Side-chain substitutions in a minibinder designed against a PD-(D/E)XK nuclease superfamily protein

The starting design is an 84-residue minibinder that sets its β-strands and nearby loops against a strand-and-loop surface of the target, a PD-(D/E)XK nuclease superfamily protein from Alphaproteobacteria. All structures and outcomes described here are computed, and none has been measured.

Target sequence: MTLDQGKAKNAISSFFKTHKACMKATLAKSTGGKIYELYCLARTLEWLRSTYGVSIRLANGNVVHFKASPGNIDRFRSYFVVAKHGRFFELHTDIQVQTLGASMIGGWIGKSGYHEIDLVLINPRVQNGDMPRHSDVVLGVECKSNAKFEKGIVKQVLGIRRELSLLSQTTTSELDRAFGPPIHLGGCSLEVNADPASLYWLSYIDQSGDNYADSPGFFSIEFKHWQP

Starting design: MIAYIFVNDKSKGRYAAYFVVFSDEDDGETYTLYYYDVAKDELVYLGSASSLEDIKKMALDYAKKHFPDYNVDENSIDVFPEDD

Modelled complex:
């Protein structure tokens, strides 16, 4: 199942208009993979709004300028502030994140000491130009625009989940701690078996990906079939 | 009412400081400013004023005093009100 790029572009444009930004030029230059990533960005921000009642603001005004390649935090590029109750986080695209393993060893970060994550919601304590640590990430999202979902994707997300957090007893998510429980769950918290208690999910186009959700779900990996 | 103030050194693309503003509706026009120490996850009371413009000046003055390596002025202030 391939991405309906027309519908994705329309959804992206509508979302960014609510933040007083025009996406026409950006979308005209974007690959299908980047279009899906931006669609998932919009869907993730809408999920945060509907789930926690957060306020959302596009940083750096109405001119969008996303990162061209994965890297460290770059606040000269477009990102979103997500805020409630006097607390806030920042949603950035295409960010390299220092692994839990690298943080435990210390010292110089080699090629095995970080992973590229498509969307990250981070603690604002991360300095501009720095690589966030696993513990600075409160939500990570992988965006897979593959027309066919392959099991190799599951191996990747299982690995990244473990590089963000230790397996632990079930606990309240970091987002619940900051913003209160989800507004539509009758006061029930979102819980994870991870320390740090970050949320992590995989977004994919091919519905057959649903067939792989059971076992990764045990490890606090959410599967989201997101298609326009 | 809650609002967030970001004091941004635009030449560096970095925030010098973050603040949270509360509005006290009982007085009608009292705004209370806190510095948000992101490293400690603490709100530090700085003072109150009767106008948002005075609050912005307080935030800018705090940023200049405590983060002098940043180049900030009145154009560095970005106010983000929380939606209800």
């Amino acid at each position: 199942m391939t991405l309906d790029q027309g519908k994705a572009k329309n959804a992206i444009s509508s979302f960014f208009k609510t933040h007083k930004a025009c996406m026409k030029a950006t979308l005209a230059k974007s690959t299908g993979g980047k279009i899906y990533e931006l669609y998932c960005l919009a869907r993730t921000l809408e999920w945060l709004r509907s789930t926690y009642g957060v306020s959302i603001r596009l940083a750096n005004g109405n001119v969008v300028h996303f990162k061209a390649s994965p890297g460290n935090i770059d606040r000269f590029r477009s990102y979103f502030v997500v805020a409630k109750h006097g607390r806030f986080f920042e949603l950035h695209t295409d960010i390299q994140v220092q692994t839990l393993g690298a943080s435990m060893i210390g010292g110089w970060i080699g090629k095995s000491g970080y992973h590229e994550i498509d969307l990250v919601l981070i603690n604002p304590r991360v300095q501009n130009g720095d690589m966030p640590r696993h513990s600075d990430v409160v939500l990570g999202v992988e965006c897979k625009s593959n027309a066919k979902f392959e099991k190799g994707i599951v191996k990747q997300v299982l690995g990244i989940r473990r590089e963000l957090s230790l397996l632990s007893q079930t606990t309240t998510s970091e987002l619940d701690r900051a913003f209160g429980p989800p507004i539509h769950l009758g006061g029930c918290s979102l819980e994870v078996n991870a320390d740090p208690a970050s949320l992590y999910w995989l977004s994919y186009i091919d519905q057959s990906g649903d067939n792989y959700a059971d076992s990764p779900g045990f490890f606090s990996i959410e599967f989201k079939h997101w298609q326009p | 009412m809650i609002a967030y103030i970001f004091v941004n050194d635009k030449s560096k693309g970095r925030y010098a400081a973050y603040f949270v503003v509360f509005s006290d509706e009982d007085d009608g026009e009292t705004y209370t400013l806190y510095y948000y120490d992101v490293a400690k996850d603490e709100l530090v009371y700085l003072g109150s004023a009767s106008s948002l413009e005075d609050i912005k000046k307080m935030a800018l003055d705090y940023a200049k005093k405590h983060f002098p390596d940043y180049n900030v002025d009145e154009n560095s202030i970005d106010v983000f009100p929380e939606d209800d």

Binder F6, Y18 and Y36 gather around target F88, while binder Y4 lies against target A83 and G86. The binder's fifth strand runs beside target S55 to R57, where binder F80 packs, D78 forms a salt bridge and V79 makes a backbone hydrogen bond. Binder Y15 reaches target R75 and Y79, and binder D41 pairs with target R87. Every substitution below is in the binder, and each variant is built on and compared with the current lead, initially the starting design.

The variant combining Y4W, Y36F and L43Q ranks far lower, and no reliable binding arrangement emerges. In the lead, binder Y4 on the first strand hydrogen-bonds to the backbone of target G86, binder Y36 on the third contacts target F88, and binder L43 has no consistent partner. Both tyrosines lose their hydroxyls and tryptophan adds bulk, either of which could disturb the fit.

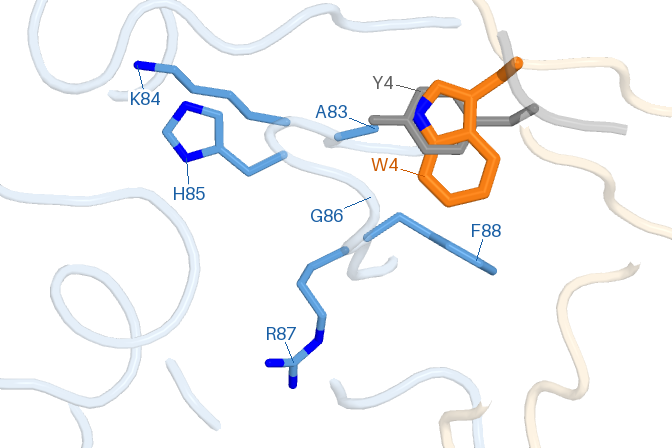
Y4W is shown near target A83, G86 and F88, with the old side chain gray, the new one orange and target residues blue. Here and below, any dashes link polar atoms that lie close in one sampled model; some don't hold up in repeat predictions, and the text doesn't count them.

Together, Y4V, G13E and Y15V are predicted to be severely damaging. The model cannot place this binder with confidence. Valine suits a strand but is probably too short to reach the target G86 backbone from position 4, or target R75 and Y79 from position 15. Glutamate also restricts a loop glycine whose backbone bonded to target N128.

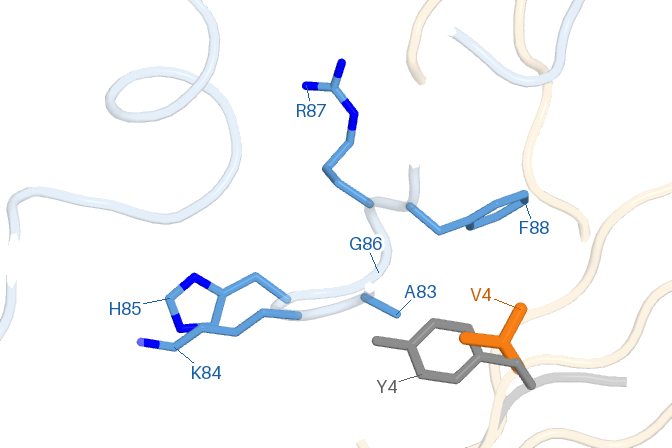
Y4V is shown beside the target segment from A83 to F88.

With Y15Q, D78R and F80E, the predicted effect is strongly negative and the docking becomes uncertain. Binder D78 paired with target R57, so arginine would turn attraction into repulsion. Glutamate puts a charge where binder F80 covered target I56 and V81, and glutamine removes the ring that met target R75. Any of these could contribute.

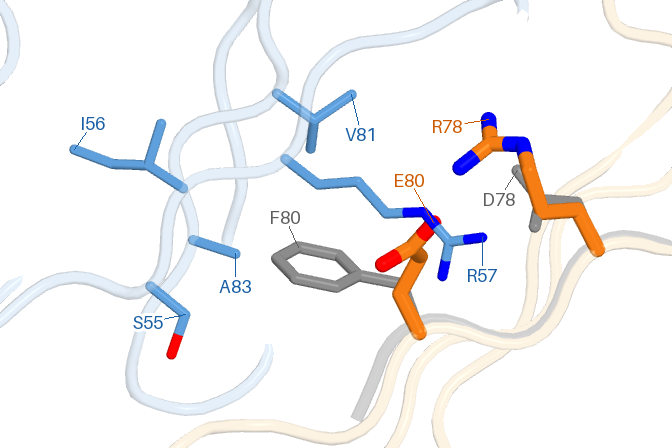
F80E and D78R are overlaid on the earlier design's pose, near target I56, R57 and V81.

The pair S11D and F80M is predicted to stabilize the complex, and this variant becomes the current lead. Methionine keeps the phenylalanine's contacts with target S55, I56, R57 and V81, so a flexible nonpolar chain can serve here. Binder loop position 11 gives up a faint contact with target F76, and binder Y4 gains a hydrogen bond to the target H85 backbone. A subtle improvement in seating is plausible, though neither substitution can be credited alone.

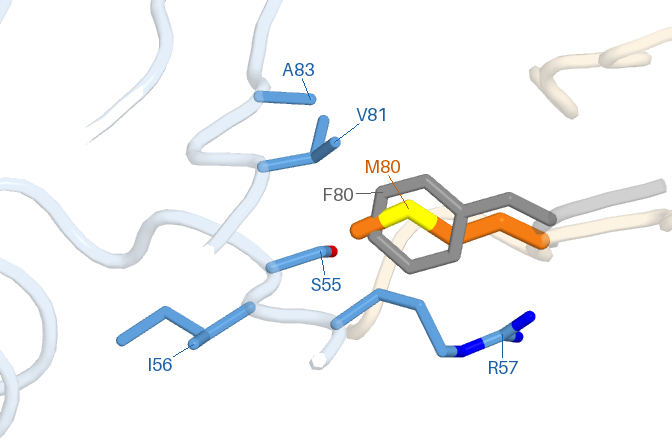
F80M is shown against target S55, I56, R57 and V81.

Introducing Y4I, M80Y and P81T is predicted to diminish binding sharply, leaving no dependable model of the complex. Isoleucine cannot reproduce the hydrogen bonds from binder Y4 to the backbone of target K84, H85 and G86. Tyrosine brings a polar tip to a site that accepted phenylalanine and methionine. Binder P81 only grazed target S55, although replacing it may loosen the end of the fifth strand.

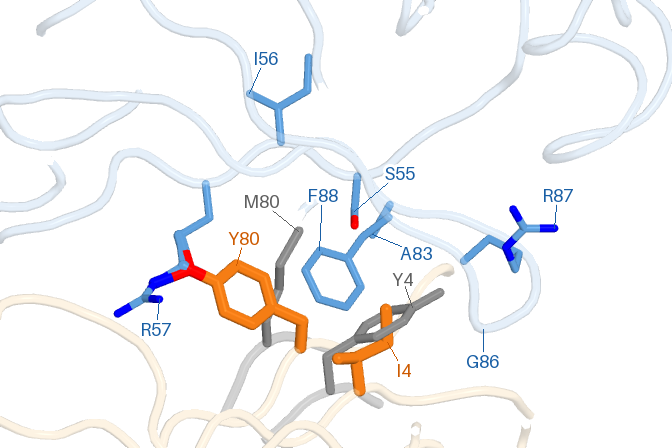
Y4I and M80Y are shown with target I56, R57, A83 and G86.

A variant carrying Y36E and V38A ranks far below the lead. Its position on the target is unresolved. Glutamate replaces an aromatic partner of target F88 with a charge, and alanine trims the loop side chain that rested on target P124 and R125. Loss of nonpolar contact is a reasonable inference for both.

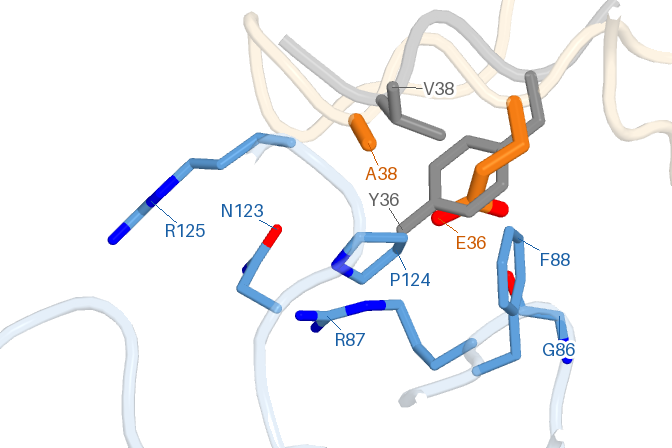
V38A and Y36E are shown near target F88, P124 and R125.

R14Y with D83R is predicted to destabilize the complex substantially. The binder shifts, and its loop position 14, formerly against target R75 and N128, now just brushes target E174. Near the binder's C terminus, R83 leaves target S55 for Q127 and a salt bridge with D130. Binder Y15 gains target F88, but binder F6 loses it, V79 loses its backbone bond to target R57, and M80 leaves target I56. The new contacts appear to be poor compensation for the original alignment.

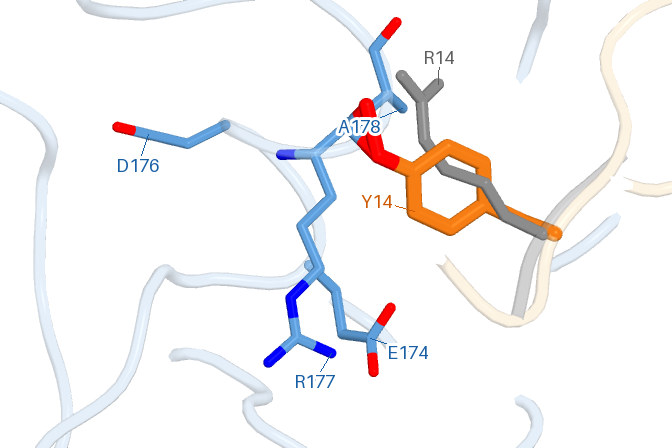
R14Y is shown near target E174 and R177, with the old binder overlaid on the new pose.

The predicted effect of V20T, D41N and E82D is heavily negative, with no convincing placement. Threonine adds polarity where binder V20 met target G86, and asparagine neutralizes the partner of target R87. Aspartate shortens binder E82, which lay against target K84 and bonded to the H85 backbone. Each change is chemically modest, and their contributions cannot be separated.

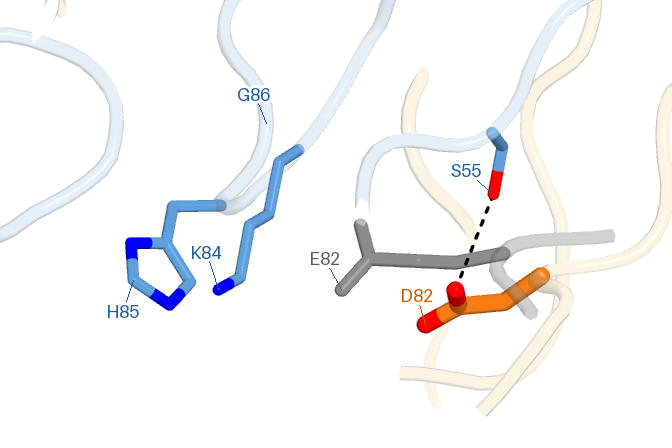
E82D is shown near target S55, K84 and H85.

Combining Y4D, Y18R and D78S is predicted to be very damaging. The binder again lacks a well-defined position. Aspartate has neither the ring nor the hydrogen-bond donor of binder Y4, arginine places a charge where binder Y18 met target F88, and serine gives up the salt bridge to target R57.

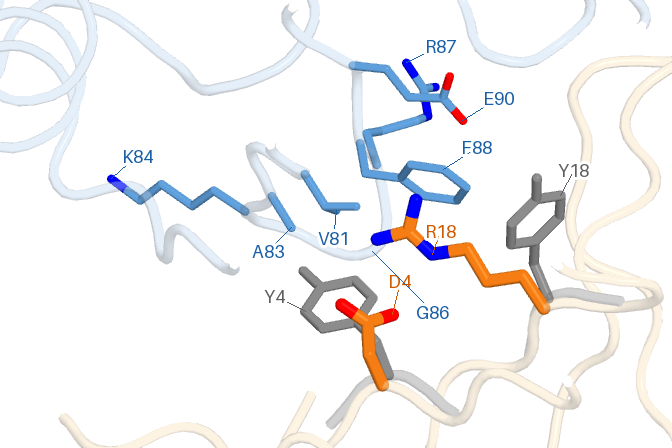
Y4D and Y18R are overlaid on the earlier design's pose, near target A83, G86 and F88.

G13S together with D41Y ranks much lower and yields no trustworthy complex. In this lead, binder G13 only skims target N60, R75 and F76, but its loop may depend on glycine's backbone freedom. On the fourth strand, tyrosine exchanges the salt bridge with target R87 for a bulky ring that may fit poorly.

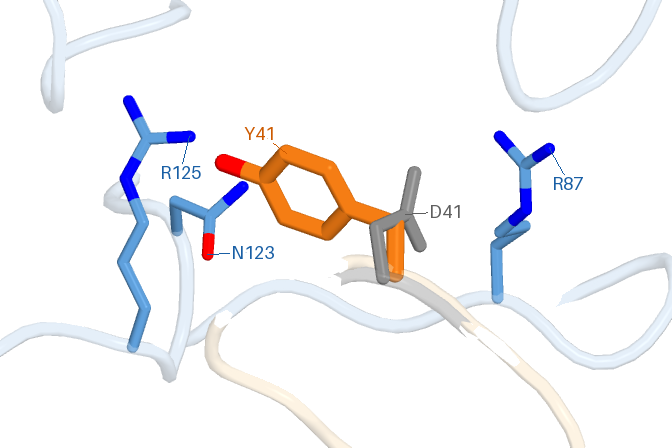
D41Y is overlaid on the earlier design's pose, near target R87, N123 and R125.

The set V7I, F19Y and D41A is predicted to boost binding and is carried forward as the current lead. Binder Y19, on the second strand, reaches target H85 and G86, where phenylalanine had no lasting contact. Binder I7 stays off the target, and A41 only grazes target R87. That salt bridge is therefore dispensable in this setting, and its loss need not explain the results with D41N and D41Y. Binder Y15 now lies against target R75 and F88 and hydrogen-bonds to E90, while binder R14, Y18 and V20 lose target N128, F88 and G86, respectively. The gain may reflect this rearrangement as a whole.

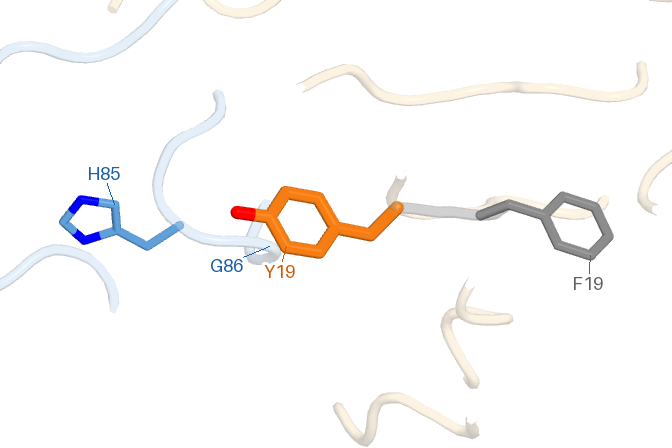
F19Y is shown beside target H85 and G86, with the old binder overlaid on the new pose.

D11G and E82N are jointly predicted to weaken binding greatly, and the model settles on no clear arrangement. Both sit in loops at the margin, with binder D11 glancing off target F76 and binder E82 off target S55 and H85. These faint contacts do not explain the result, although both changes remove negative charge near an arginine-rich surface.

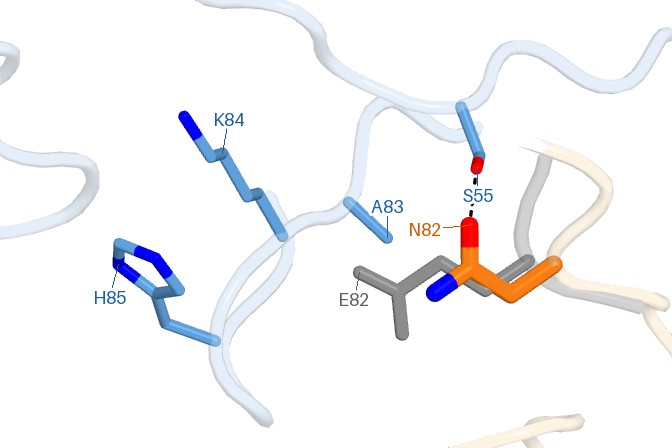
E82N is shown near target S55, K84 and H85.

A variant with Y4F and A17K falls far down the ranking. No credible docking is found. Phenylalanine keeps the ring at position 4 but lacks the hydroxyl that can bond to the target backbone around K84 to G86. Lysine also puts a long, charged chain where the small binder A17 sat against target F88, so the hydroxyl's role is not isolated.

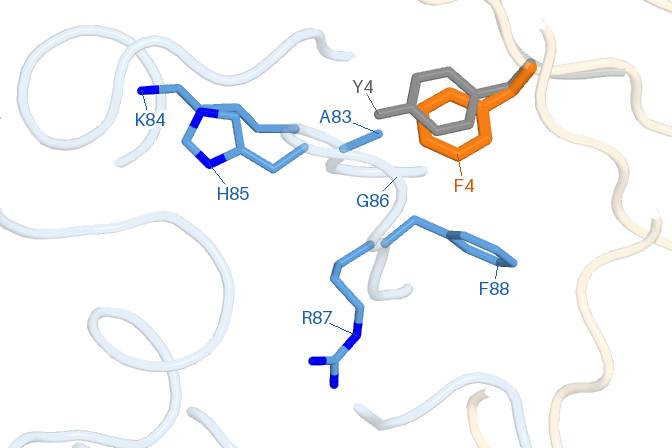
Y4F is shown beside target K84, H85 and G86.

F6L, K12E and Y36V are predicted to destabilize the complex severely, leaving the binder's placement in doubt. Binder F6 contacted target V81 and F88, while binder Y36 contacted target F88 and R87 and hydrogen-bonded to the latter. Smaller aliphatic chains probably cover this patch less well. The charge reversal at binder K12 falls in a loop that scarcely meets target F76.

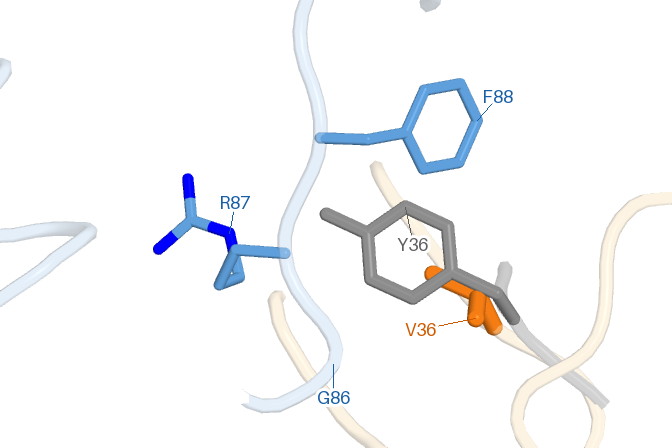
Y36V is overlaid on the earlier design's pose, near target G86, R87 and F88.

For F6M, Y15L and E82D, the predicted effect is again strongly negative, without a reliable bound structure. Binder positions 6 and 15 both lose rings that lay against target F88, and leucine cannot keep the hydrogen bond to target E90. Binder E82 is peripheral in this lead, so the aromatic losses offer the more obvious, though unproven, explanation.

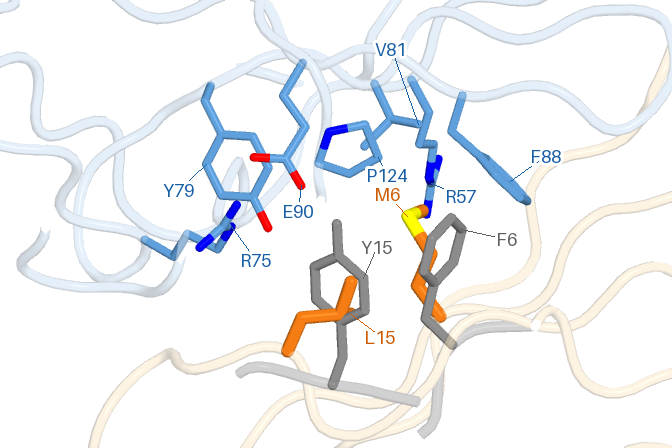
Y15L and F6M are shown with target R75, V81, F88 and E90.

I2G with N75D is predicted to be advantageous, making this variant the current lead. Neither the first-strand position 2 nor the loop position 75 makes a sustained target contact, before or after. Elsewhere, binder Y4 gains a hydrogen bond to the target R87 backbone and binder Y19 loses target H85. Direct contacts at the substituted sites do not account for the gain, which may come from altered binder geometry or charge.

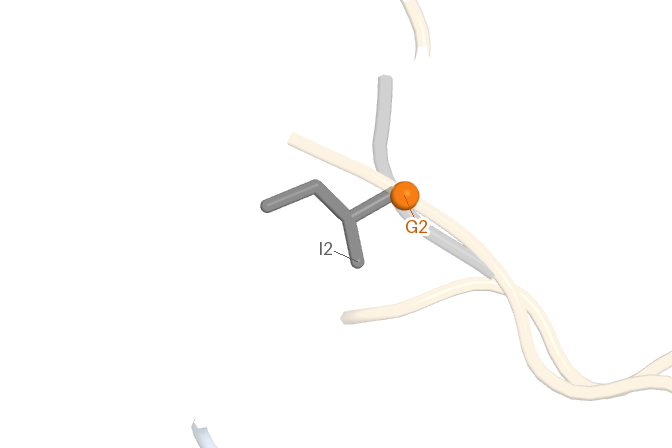
I2G is shown with no target residue close enough to be drawn.

The pair Y4L and Y15D ranks far lower than the lead. The binder adopts a different pose, in which L4 lies against target F88 instead of bonding to the backbone of target K84, G86 and R87. Binder D15 abandons target R75, F88 and E90 for a salt bridge with R57 and a bond to the N60 backbone. This suggests that the two tyrosines, singly or together, help fix the binder's orientation.

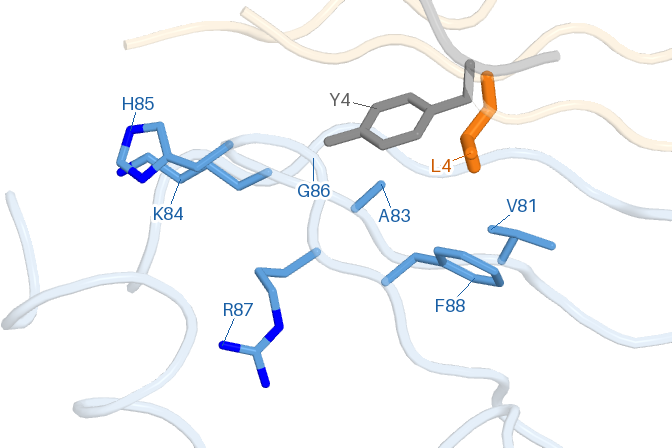
Y4L is shown near target V81, A83, G86 and F88.

N8K, A39Y and D83E are together predicted to boost binding, and the variant takes over as the current lead. Binder A39 only brushed target R125, whereas tyrosine at this loop position rests against it and hydrogen-bonds to target Q127. Binder E83 retains the aspartate's salt bridge with target R49 and its packing and backbone bond with S55, and adds a bond to the target I56 backbone, plausibly through longer reach. These gains appear to outweigh placing binder K8, at a previously noncontacting position, near the like charge of target R57. They also come at the cost of contacts from binder Y4, F6 and V38 to target R87, V81 and F88, respectively.

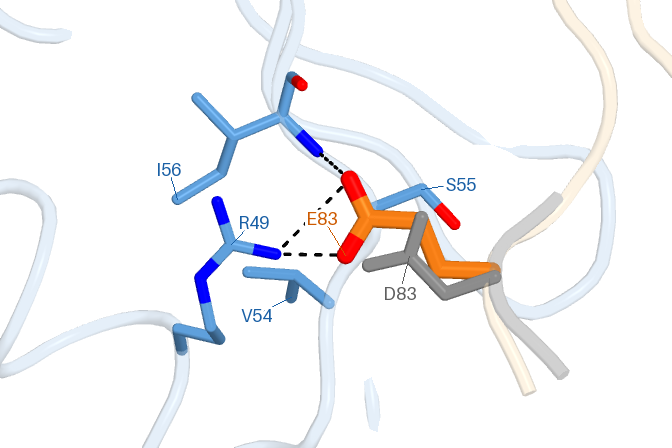
D83E is shown with target R49, S55 and I56.

This last lead is the best design overall. It ranks far above the start, has a confidently predicted interface, and carries I2G, V7I, N8K, S11D, F19Y, A39Y, D41A, N75D, F80M and D83E.

Final design: MGAYIFIKDKDKGRYAAYYVVFSDEDDGETYTLYYYDVYKAELVYLGSASSLEDIKKMALDYAKKHFPDYNVDEDSIDVMPEED

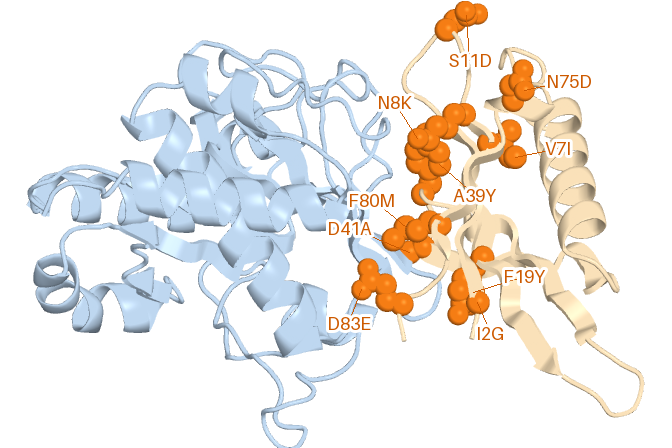
The whole final complex is shown with the target pale blue, the binder pale orange and the side chains that differ from the start as orange spheres.

For this target, the predictions favor an aromatic surface around target F88, formed by binder F6, Y15 and Y36 with a small A17 alongside. They favor tyrosine at binder position 4 to bond with the backbone of target K84 to G86, and at position 15 to bond with target E90. Along target S55 to R57, the preferred arrangement is an acidic D78, a backbone hydrogen bond from V79 and a nonpolar side chain such as methionine at 80, followed by an acidic residue at 83 that reaches target R49. At the edges, binder Y19 meets target G86, and binder V38 and Y39 cover target P124, R125 and Q127. A salt bridge to target R87 appears optional.

The predictions argue against replacing binder Y4, F6, Y15 or Y36, even conservatively, and against putting charges next to target F88 or at binder position 80. They also discourage removing the acid at binder position 78 or reversing it at 83, and every variant that altered binder G13 or E82 ranks far lower. Because each variant combines substitutions, these preferences are inferred from groups of changes, and none is established for a single residue.